# Nanobody variants against Vibrio acylphosphatase

The target is acylphosphatase from Vibrio.

Target sequence: MAFCNRLFIVSGLVQGVGFRYQTAHQGLLMGLTGYAKNLNNGDVEVLACGDENQVAEFATWLKKGPKSAFVERLEEVPTEKQATRDFVIL

Starting nanobody (VHH), numbered sequentially along the chain: QVQLQESGGGLVQPGGSLRLSCAASGSVSSKDFMGWYRQAPGKQREPVAISFTPSLAQYAEPVKGRFTISRDNAQNKVYLQMNSLKPEDTAVYYCWLFSPSTGKESWGQGTQVTVSS

Backbone model:
Amino acid sequence: MAFCNRLFIVSGLVQGVGFRYQTAHQGLLMGLTGYAKNLNNGDVEVLACGDENQVAEFATWLKKGPKSAFVERLEEVPTEKQATRDFVIL
Amino acid sequence: QVQLQESGGGLVQPGGSLRLSCAASGSVSSKDFMGWYRQAPGKQREPVAISFTPSLAQYAEPVKGRFTISRDNAQNKVYLQMNSLKPEDTAVYYCWLFSPSTGKESWGQGTQVTVSS
């Protein structure tokens, strides 16, 4: 089992539409830790930590996004950040 | 449209317990997320506990191990059992509901919890 920590910036209609709540729900269902955080520019920053295969599937889910949101862009950025004990909404 | 009504707030001494209740009415689905936020004086409203399903929940770090969220989907109610209360838990507690199908949030009017010796 290989663990990884991956950081994503999600752009589009992703704030005020429940995106962070549904992202945290999905992360917990997949056994991941991390967070979903609103950024001042309207994007959402998502840290996902866990099994590399589950994080890859999670990233695929993020590209589509939940029904209530509209994801225009998913960008992965390098990170030194590590998991918390939970998948939190910030 | 969803209507949320909280009850169970009050004044309690440090170390004490309270149980908050929230009844949801209107267009409520068993797939809706339900939970509790709080707002202390001079602070922003913050999440306390979110029930994604009856068996899957998330807690804010300061309340882990002390607060327990539970829900009764048959009656569209959510509860917050608050144990080992601290003065820092003093806030107005708001019931919250989010509908994944519509992307809409609903809020209760709030119930005051005061923890003071």
């Amino acid at each position: 089992m290989a663990f990884c920590n991956r950081l994503f910036i999600v752009s589009g209609l992703v704030q005020g539409v429940g995106f962070r709540y549904q992202t945290a729900h999905q992360g917990l269902l997949m056994g991941l830790t991390g967070y979903a955080k609103n950024l001042n520019n309207g994007d959402v920053e998502v840290l996902a930590c866990g099994d590399e295969n589950q994080v890859a599937e999670f990233a695929t889910w993020l590209k589509k996004g939940p029904k209530s949101a509209f994801v225009e862009r998913l960008e992965e950025v390098p990170t030194e950040k590590q998991a918390t004990r939970d998948f939190v909404i910030l | 449209q969803v209507q949320l009504q909280e009850s169970g707030g009050g004044l309690v001494q440090p170390g004490g317990s309270l149980r908050l209740s929230c009844a949801a009415s209107g267009s409520v689905s068993s797939k809706d997320f339900m939970g509790w936020y709080r707002q202390a004086p001079g602070k922003q409203r913050e999440p306390v506990a979110i029930s994604f399903t009856p068996s899957l929940a998330q807690y804010a770090e300061p309340v882990k191990g002390r607060f327990t969220i539970s829900r009764d989907n048959a009656q569209n109610k959510v509860y917050l059992q608050m144990n080992s209360l601290k003065p820092e838990d003093t806030a107005v507690y708001y019931c919250w509901l989010f509908s994944p199908s519509t992307g809409k949030e609903s809020w209760g009017q709030g119930t005051q919890v005061t923890v003071s010796s």

All structures here, and all gains, losses and neutral effects, are computed estimates rather than measurements.

## L56Q + S101G

Bearing the L56Q + S101G replacements, the binder is predicted to bind the target far less strongly. In the starting design, CDR2 residue L56 lies against the target's helical L28 and L29, while S101 in CDR3 makes no lasting contact. The variant has no reliable pose. A polar amide may suit those leucines poorly, and glycine may loosen CDR3, but the effects cannot be separated. The starting design remains the parent.

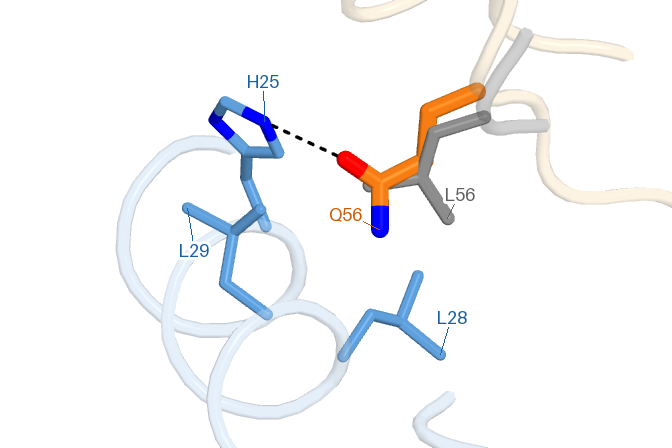
L56Q beside target H25, L28 and L29, with the old side chain gray, the new one orange and target residues blue. Each close-up shows one of several predicted models, with close polar atoms joined by dashes; the description keeps to bonds found in a majority of the models.

## Q58T

Introduce Q58T and what you get is a predicted improvement in binding. In CDR2, Q58 hydrogen-bonds to the backbone of target F87 and touches V88. T58 keeps the backbone bond and trades the V88 contact for a hydrogen bond to target D86, which its short hydroxyl-bearing side chain seems well placed to make.

Elsewhere, binder Y37, I50 and F52 gain packing against target Y21, while E105 loses it. Binder E61 loses its salt bridge to target R85, but K64 also sheds a like-charge encounter with that arginine. Q58T is carried forward.

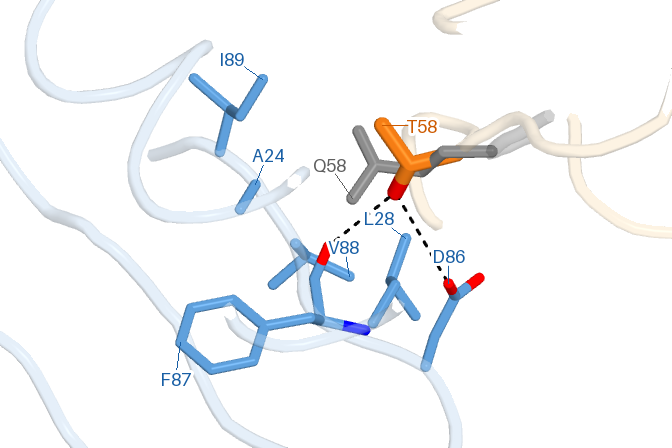
Q58T with target A24, L28, D86, F87, V88 and I89.

## E105D

The E105D variant probably binds the target about as well as the parent. E105, in CDR3, hydrogen-bonds to target Y21, whereas the shorter aspartate holds no steady contact. That bond therefore appears to contribute little. The parent keeps E105.

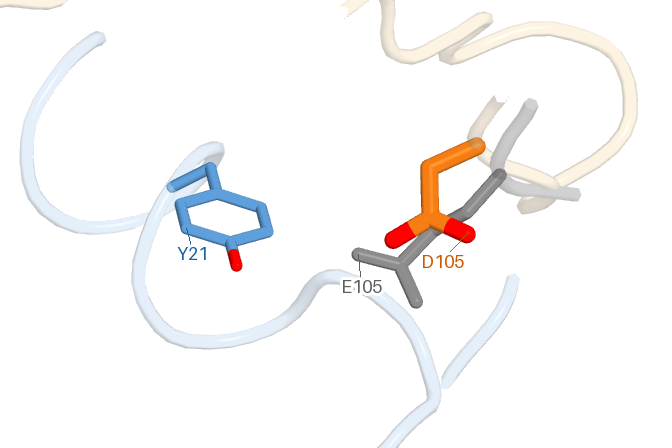
E105D near target Y21.

## F33Y

Bearing the F33Y replacement, the binder is expected to bind more strongly. F33, in CDR1, rests on the target's helical Y21, Q22 and H25. Tyrosine preserves this packing and adds a hydrogen bond to H25. The likely advantage is a polar partner for the histidine at no cost to the ring's fit. Y33 joins T58 in the parent.

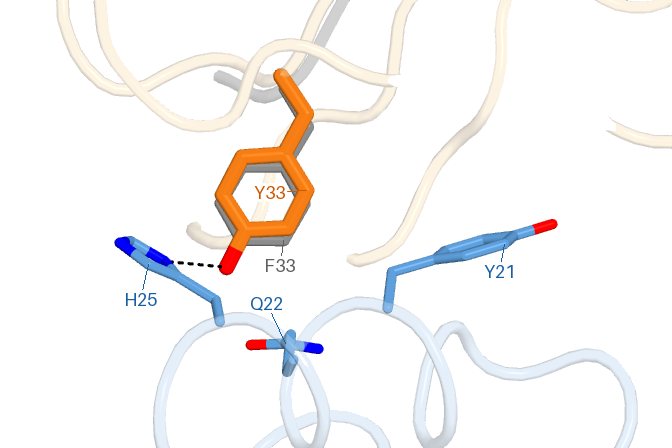
F33Y with target Y21, Q22 and H25.

## F52G + F98Y

Introduce F52G + F98Y and what you get is a steep decline in predicted binding. The parent's F52, in CDR2, covers target Y21, A24, H25 and L28, and its F98, in CDR3, meets G18, Y21 and Q22. The variant cannot be placed with confidence. Removing the broad ring at 52 is a plausible cause, though the added hydroxyl at 98 may also matter. Neither replacement is kept.

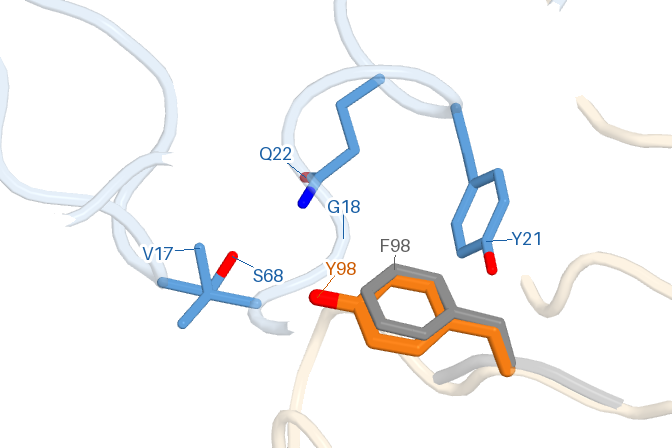
F98Y, overlaid on the parent's pose, with target V17, G18, Y21, Q22 and S68.

## I50F + F52Q

The I50F + F52Q variant is predicted to bind far worse. In the parent, both CDR2 side chains touch target Y21, and F52 extends along the helix to L28. No dependable pose emerges for the variant. A larger residue at 50 could crowd Y21, and glutamine at 52 could be too polar for this surface, but neither effect is isolated. The parent stands.

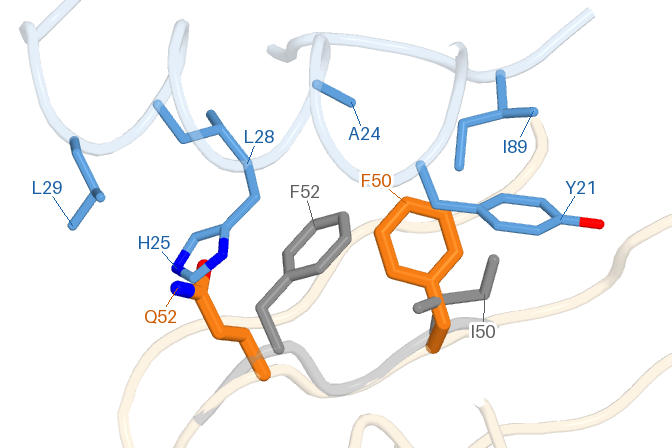
I50F and F52Q, superimposed on the parent's pose, with target Y21, A24, H25, L28, L29 and I89.

## L56I

Bearing the L56I replacement, the binder has essentially unchanged predicted binding strength. Isoleucine contacts target L28 and L29 just as leucine does. This hydrophobic patch seems to accept either branching pattern in an aliphatic side chain of this size. The parent retains L56.

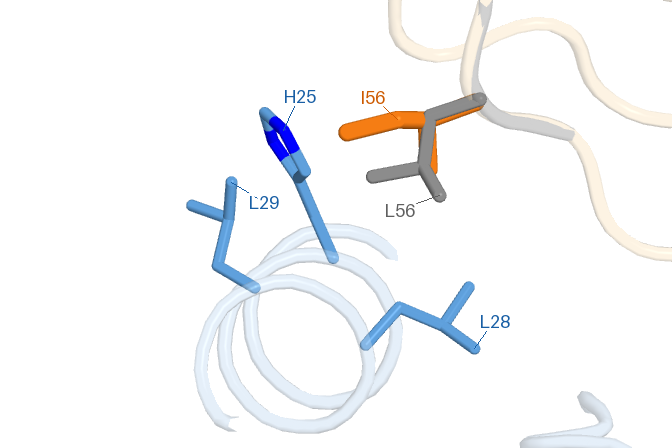
L56I with target H25, L28 and L29.

## E105W

Introduce E105W and what you get is a large drop in computed binding. The glutamate's hydrogen bond to target Y21 gives way to a model with no trustworthy pose. Since aspartate loses the same bond without penalty, its absence is an unlikely explanation. More plausibly, the bulky indole disturbs CDR3 or its approach to Y21. E105 stays.

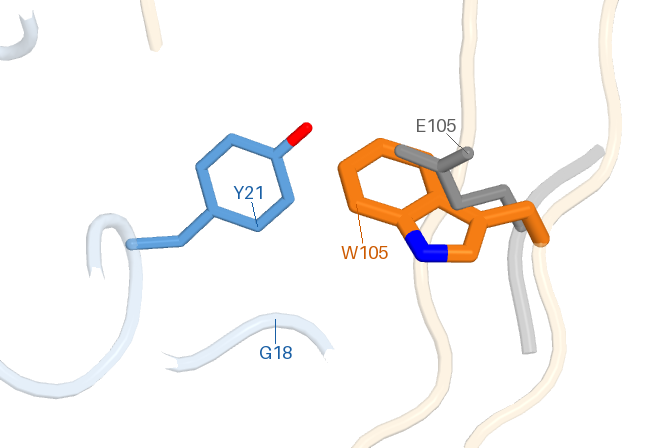
E105W, laid over the parent's pose, with target G18 and Y21.

## T58I

The T58I variant probably binds the target worse. T58 hydrogen-bonds to target D86 and the F87 backbone. Isoleucine makes neither bond and leans on target I89 instead, while binder L56 loses contact with target L29. Both threonine and isoleucine branch at the beta carbon, so threonine's advantage seems to lie in its hydroxyl. The parent keeps T58.

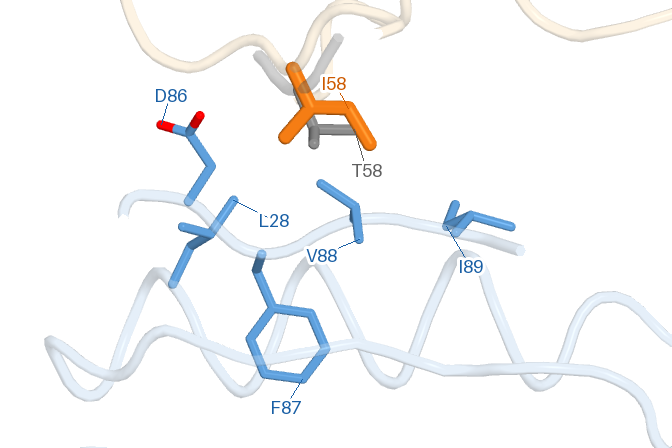
T58I with target L28, D86, F87, V88 and I89.

## Y33K + I50R + Y59V

Bearing the Y33K + I50R + Y59V replacements, the binder is expected to bind far less strongly. In the parent, Y33 sits on target Y21, Q22 and H25, bonding to the last; I50 contacts Y21; and Y59, in CDR2, only grazes D86 and V88. The variant's placement is uncertain. Burying positive charges near Y21 could be costly, although no single replacement can be blamed. All three are dropped.

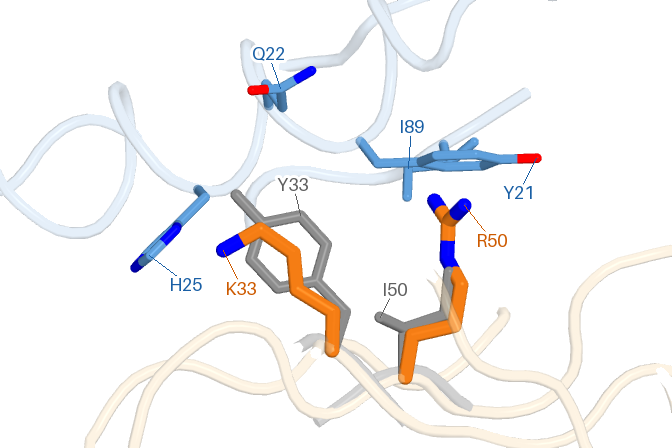
Y33K and I50R, overlaid on the parent's pose, with target Y21, Q22, H25 and I89.

## Y33R + W96K + F98Y

Introduce Y33R + W96K + F98Y and what you get is a sharp fall in predicted binding. Y33 and the CDR3 residues W96 and F98 all press against target Y21 in the parent, and the variant yields no reliable pose. Exchanging two rings for flexible, charged chains may dismantle this packing. F98Y is again accompanied by other replacements, so its own effect stays unknown. The parent is unchanged.

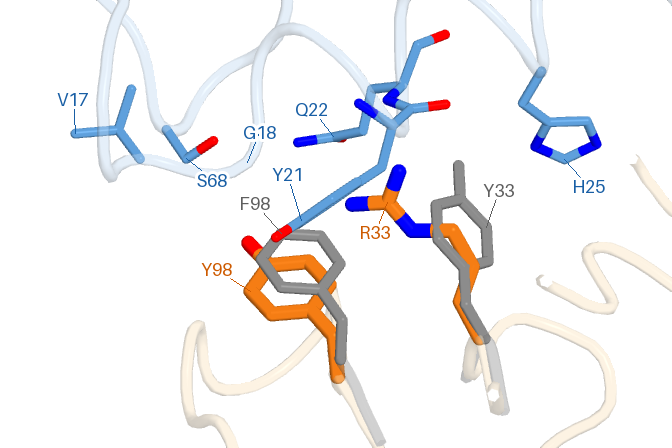
Y33R and F98Y, superimposed on the parent's pose, with target V17, G18, Y21, Q22, H25 and S68.

## Y33M

The Y33M variant is predicted to bind much worse. Methionine still reaches target Y21, Q22 and H25, but lacks tyrosine's hydrogen bond to H25. Binder I50 also switches from target Y21 to I89, and F52 picks up I89. The lost bond may contribute, and a flexible chain may support the interface less well than a flat ring, even while touching the same residues. Y33 is retained.

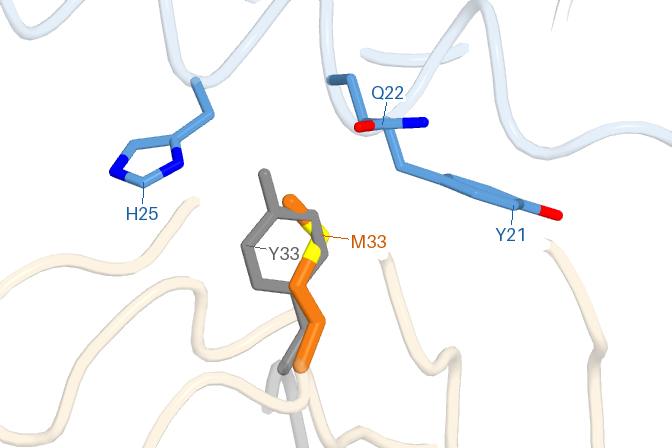
Y33M with target Y21, Q22 and H25.

## I50P

Bearing the I50P replacement, the binder has far weaker predicted binding. I50 contacts target Y21, whereas the proline variant has no well-defined pose. Proline shortens the side chain's reach, removes a backbone NH and restricts the chain, so it may distort the strand at the start of CDR2. The parent keeps I50.

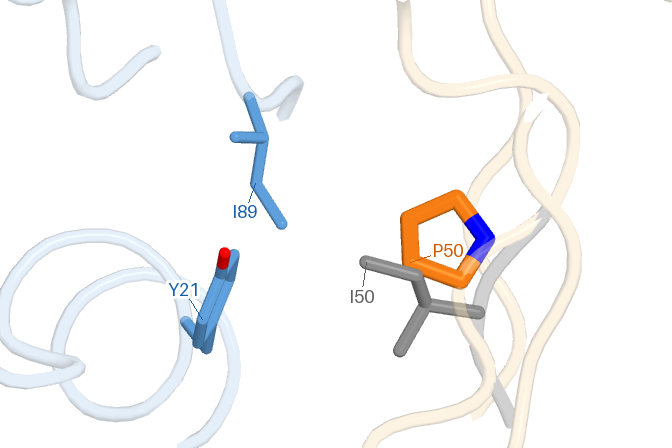
I50P, laid over the parent's pose, with target Y21 and I89.

## Y33S

Introduce Y33S and what you get is a large decline in expected binding. Y33 spans target Y21, Q22 and H25 and hydrogen-bonds to the histidine; with serine, the complex cannot be modelled confidently. Serine has a hydroxyl but neither the ring's surface nor its reach. Together with the methionine result, this suggests that position 33 needs an aromatic side chain. Y33 stays.

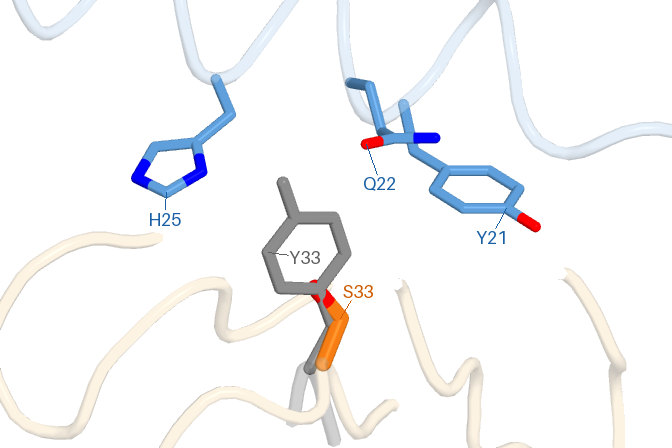
Y33S, overlaid on the parent's pose, with target Y21, Q22 and H25.

## L56I + A57S + G103A

The L56I + A57S + G103A variant probably binds the target better. I56 maintains leucine's contacts with target L28 and L29. Next to it in CDR2, S57 only brushes target L28 and D86, as alanine does. In CDR3, G103 skims target S68, and A103 lightly touches V17 as well.

These small contact changes do not explain the gain. L56I alone is neutral, which points toward the other replacements or the combination, and alanine might stiffen CDR3. All three enter the parent.

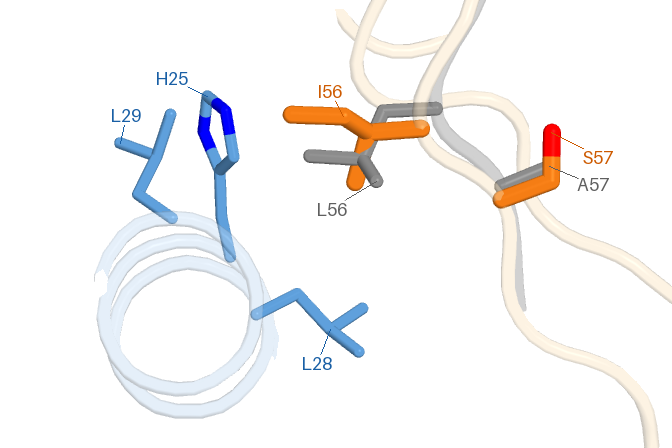
L56I and A57S with target H25, L28 and L29.

## F52H

Bearing the F52H replacement, the binder is predicted to bind far less strongly. F52 lies across target Y21, A24, H25 and L28, while the histidine variant finds no convincing pose. Histidine is aromatic but smaller and more polar, so the site appears to need a hydrophobic ring. This also fits the losses in the combinations containing F52G and F52Q. The parent retains F52.

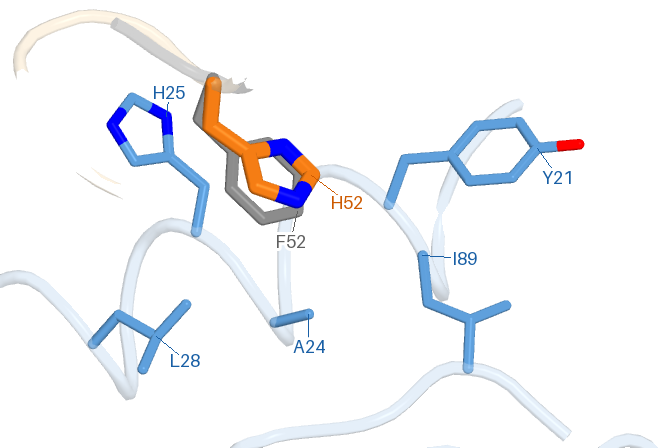
F52H, superimposed on the parent's pose, with target Y21, A24, H25, L28 and I89.

## F98L + P100L

Introduce F98L + P100L and what you get is an improvement in predicted binding. F98 contacts target G18, Y21 and Q22, whereas L98 keeps only Y21. Further along CDR3, P100 scarcely reaches target Q22, but L100 packs against it. Binder A103 now settles onto target V17, and E105 loses its hydrogen bond to Y21, which E105D suggests is dispensable.

The two leucines may share the surface more comfortably, perhaps helped by releasing proline's backbone constraint, but neither can be credited alone. Both are carried forward.

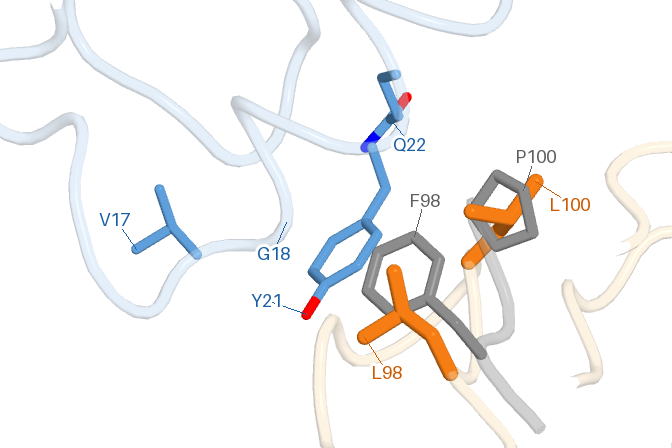
F98L and P100L with target V17, G18, Y21 and Q22.

## The resulting design

The best design overall carries F33Y + L56I + A57S + Q58T + F98L + P100L + G103A. It is predicted to bind far better than the starting nanobody, with a confidently modelled interface.

Final sequence: QVQLQESGGGLVQPGGSLRLSCAASGSVSSKDYMGWYRQAPGKQREPVAISFTPSISTYAEPVKGRFTISRDNAQNKVYLQMNSLKPEDTAVYYCWLLSLSTAKESWGQGTQVTVSS

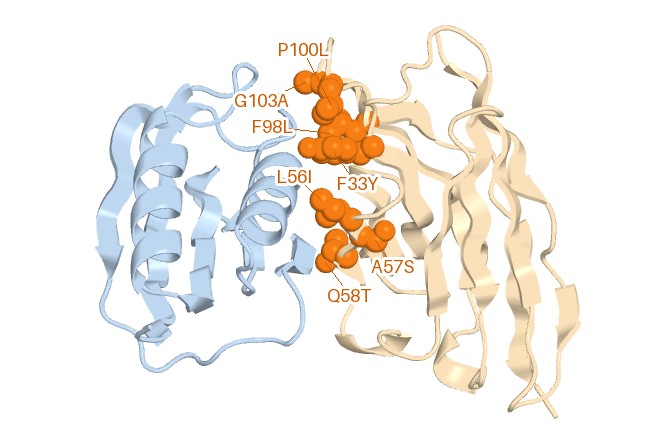
The whole final complex, with the target pale blue, the binder pale orange and side chains that differ from the start as orange spheres.

## What this target wants from a binder

The predictions favor close, mostly hydrophobic coverage of the target helix from Y21 to L29. Target Y21 is the hub, contacted by binder Y33, I50, F52, W96 and L98 and hydrogen-bonded by framework Y37. Position 33 favors an aromatic ring, preferably tyrosine, which also bonds to target H25. Position 52 favors phenylalanine, and position 56 accepts leucine or isoleucine against target L28 and L29. In CDR3, leucines at 98 and 100 are favored as a pair, covering target Y21 and Q22, with A103 against V17.

Around target D86 and F87, the models favor polar partners. Threonine at binder position 58 bonds to D86 and the F87 backbone, and does better than glutamine or isoleucine. In the final model, the backbone of binder Y59 also bonds to D86, while framework K64 forms a salt bridge with it and lies against R85. Framework P47 adds a nonpolar contact with target I89. The roles of Y37, P47 and K64 rest on modelled contacts alone.

The predictions argue against methionine or serine at 33, proline at 50, histidine at 52, isoleucine at 58 and tryptophan at 105, although the hydrogen bond from 105 appears optional. Positive charges around target Y21, glycine or glutamine at binder 52, and glutamine at 56 also look unfavorable, with the caution that each appears only alongside other replacements.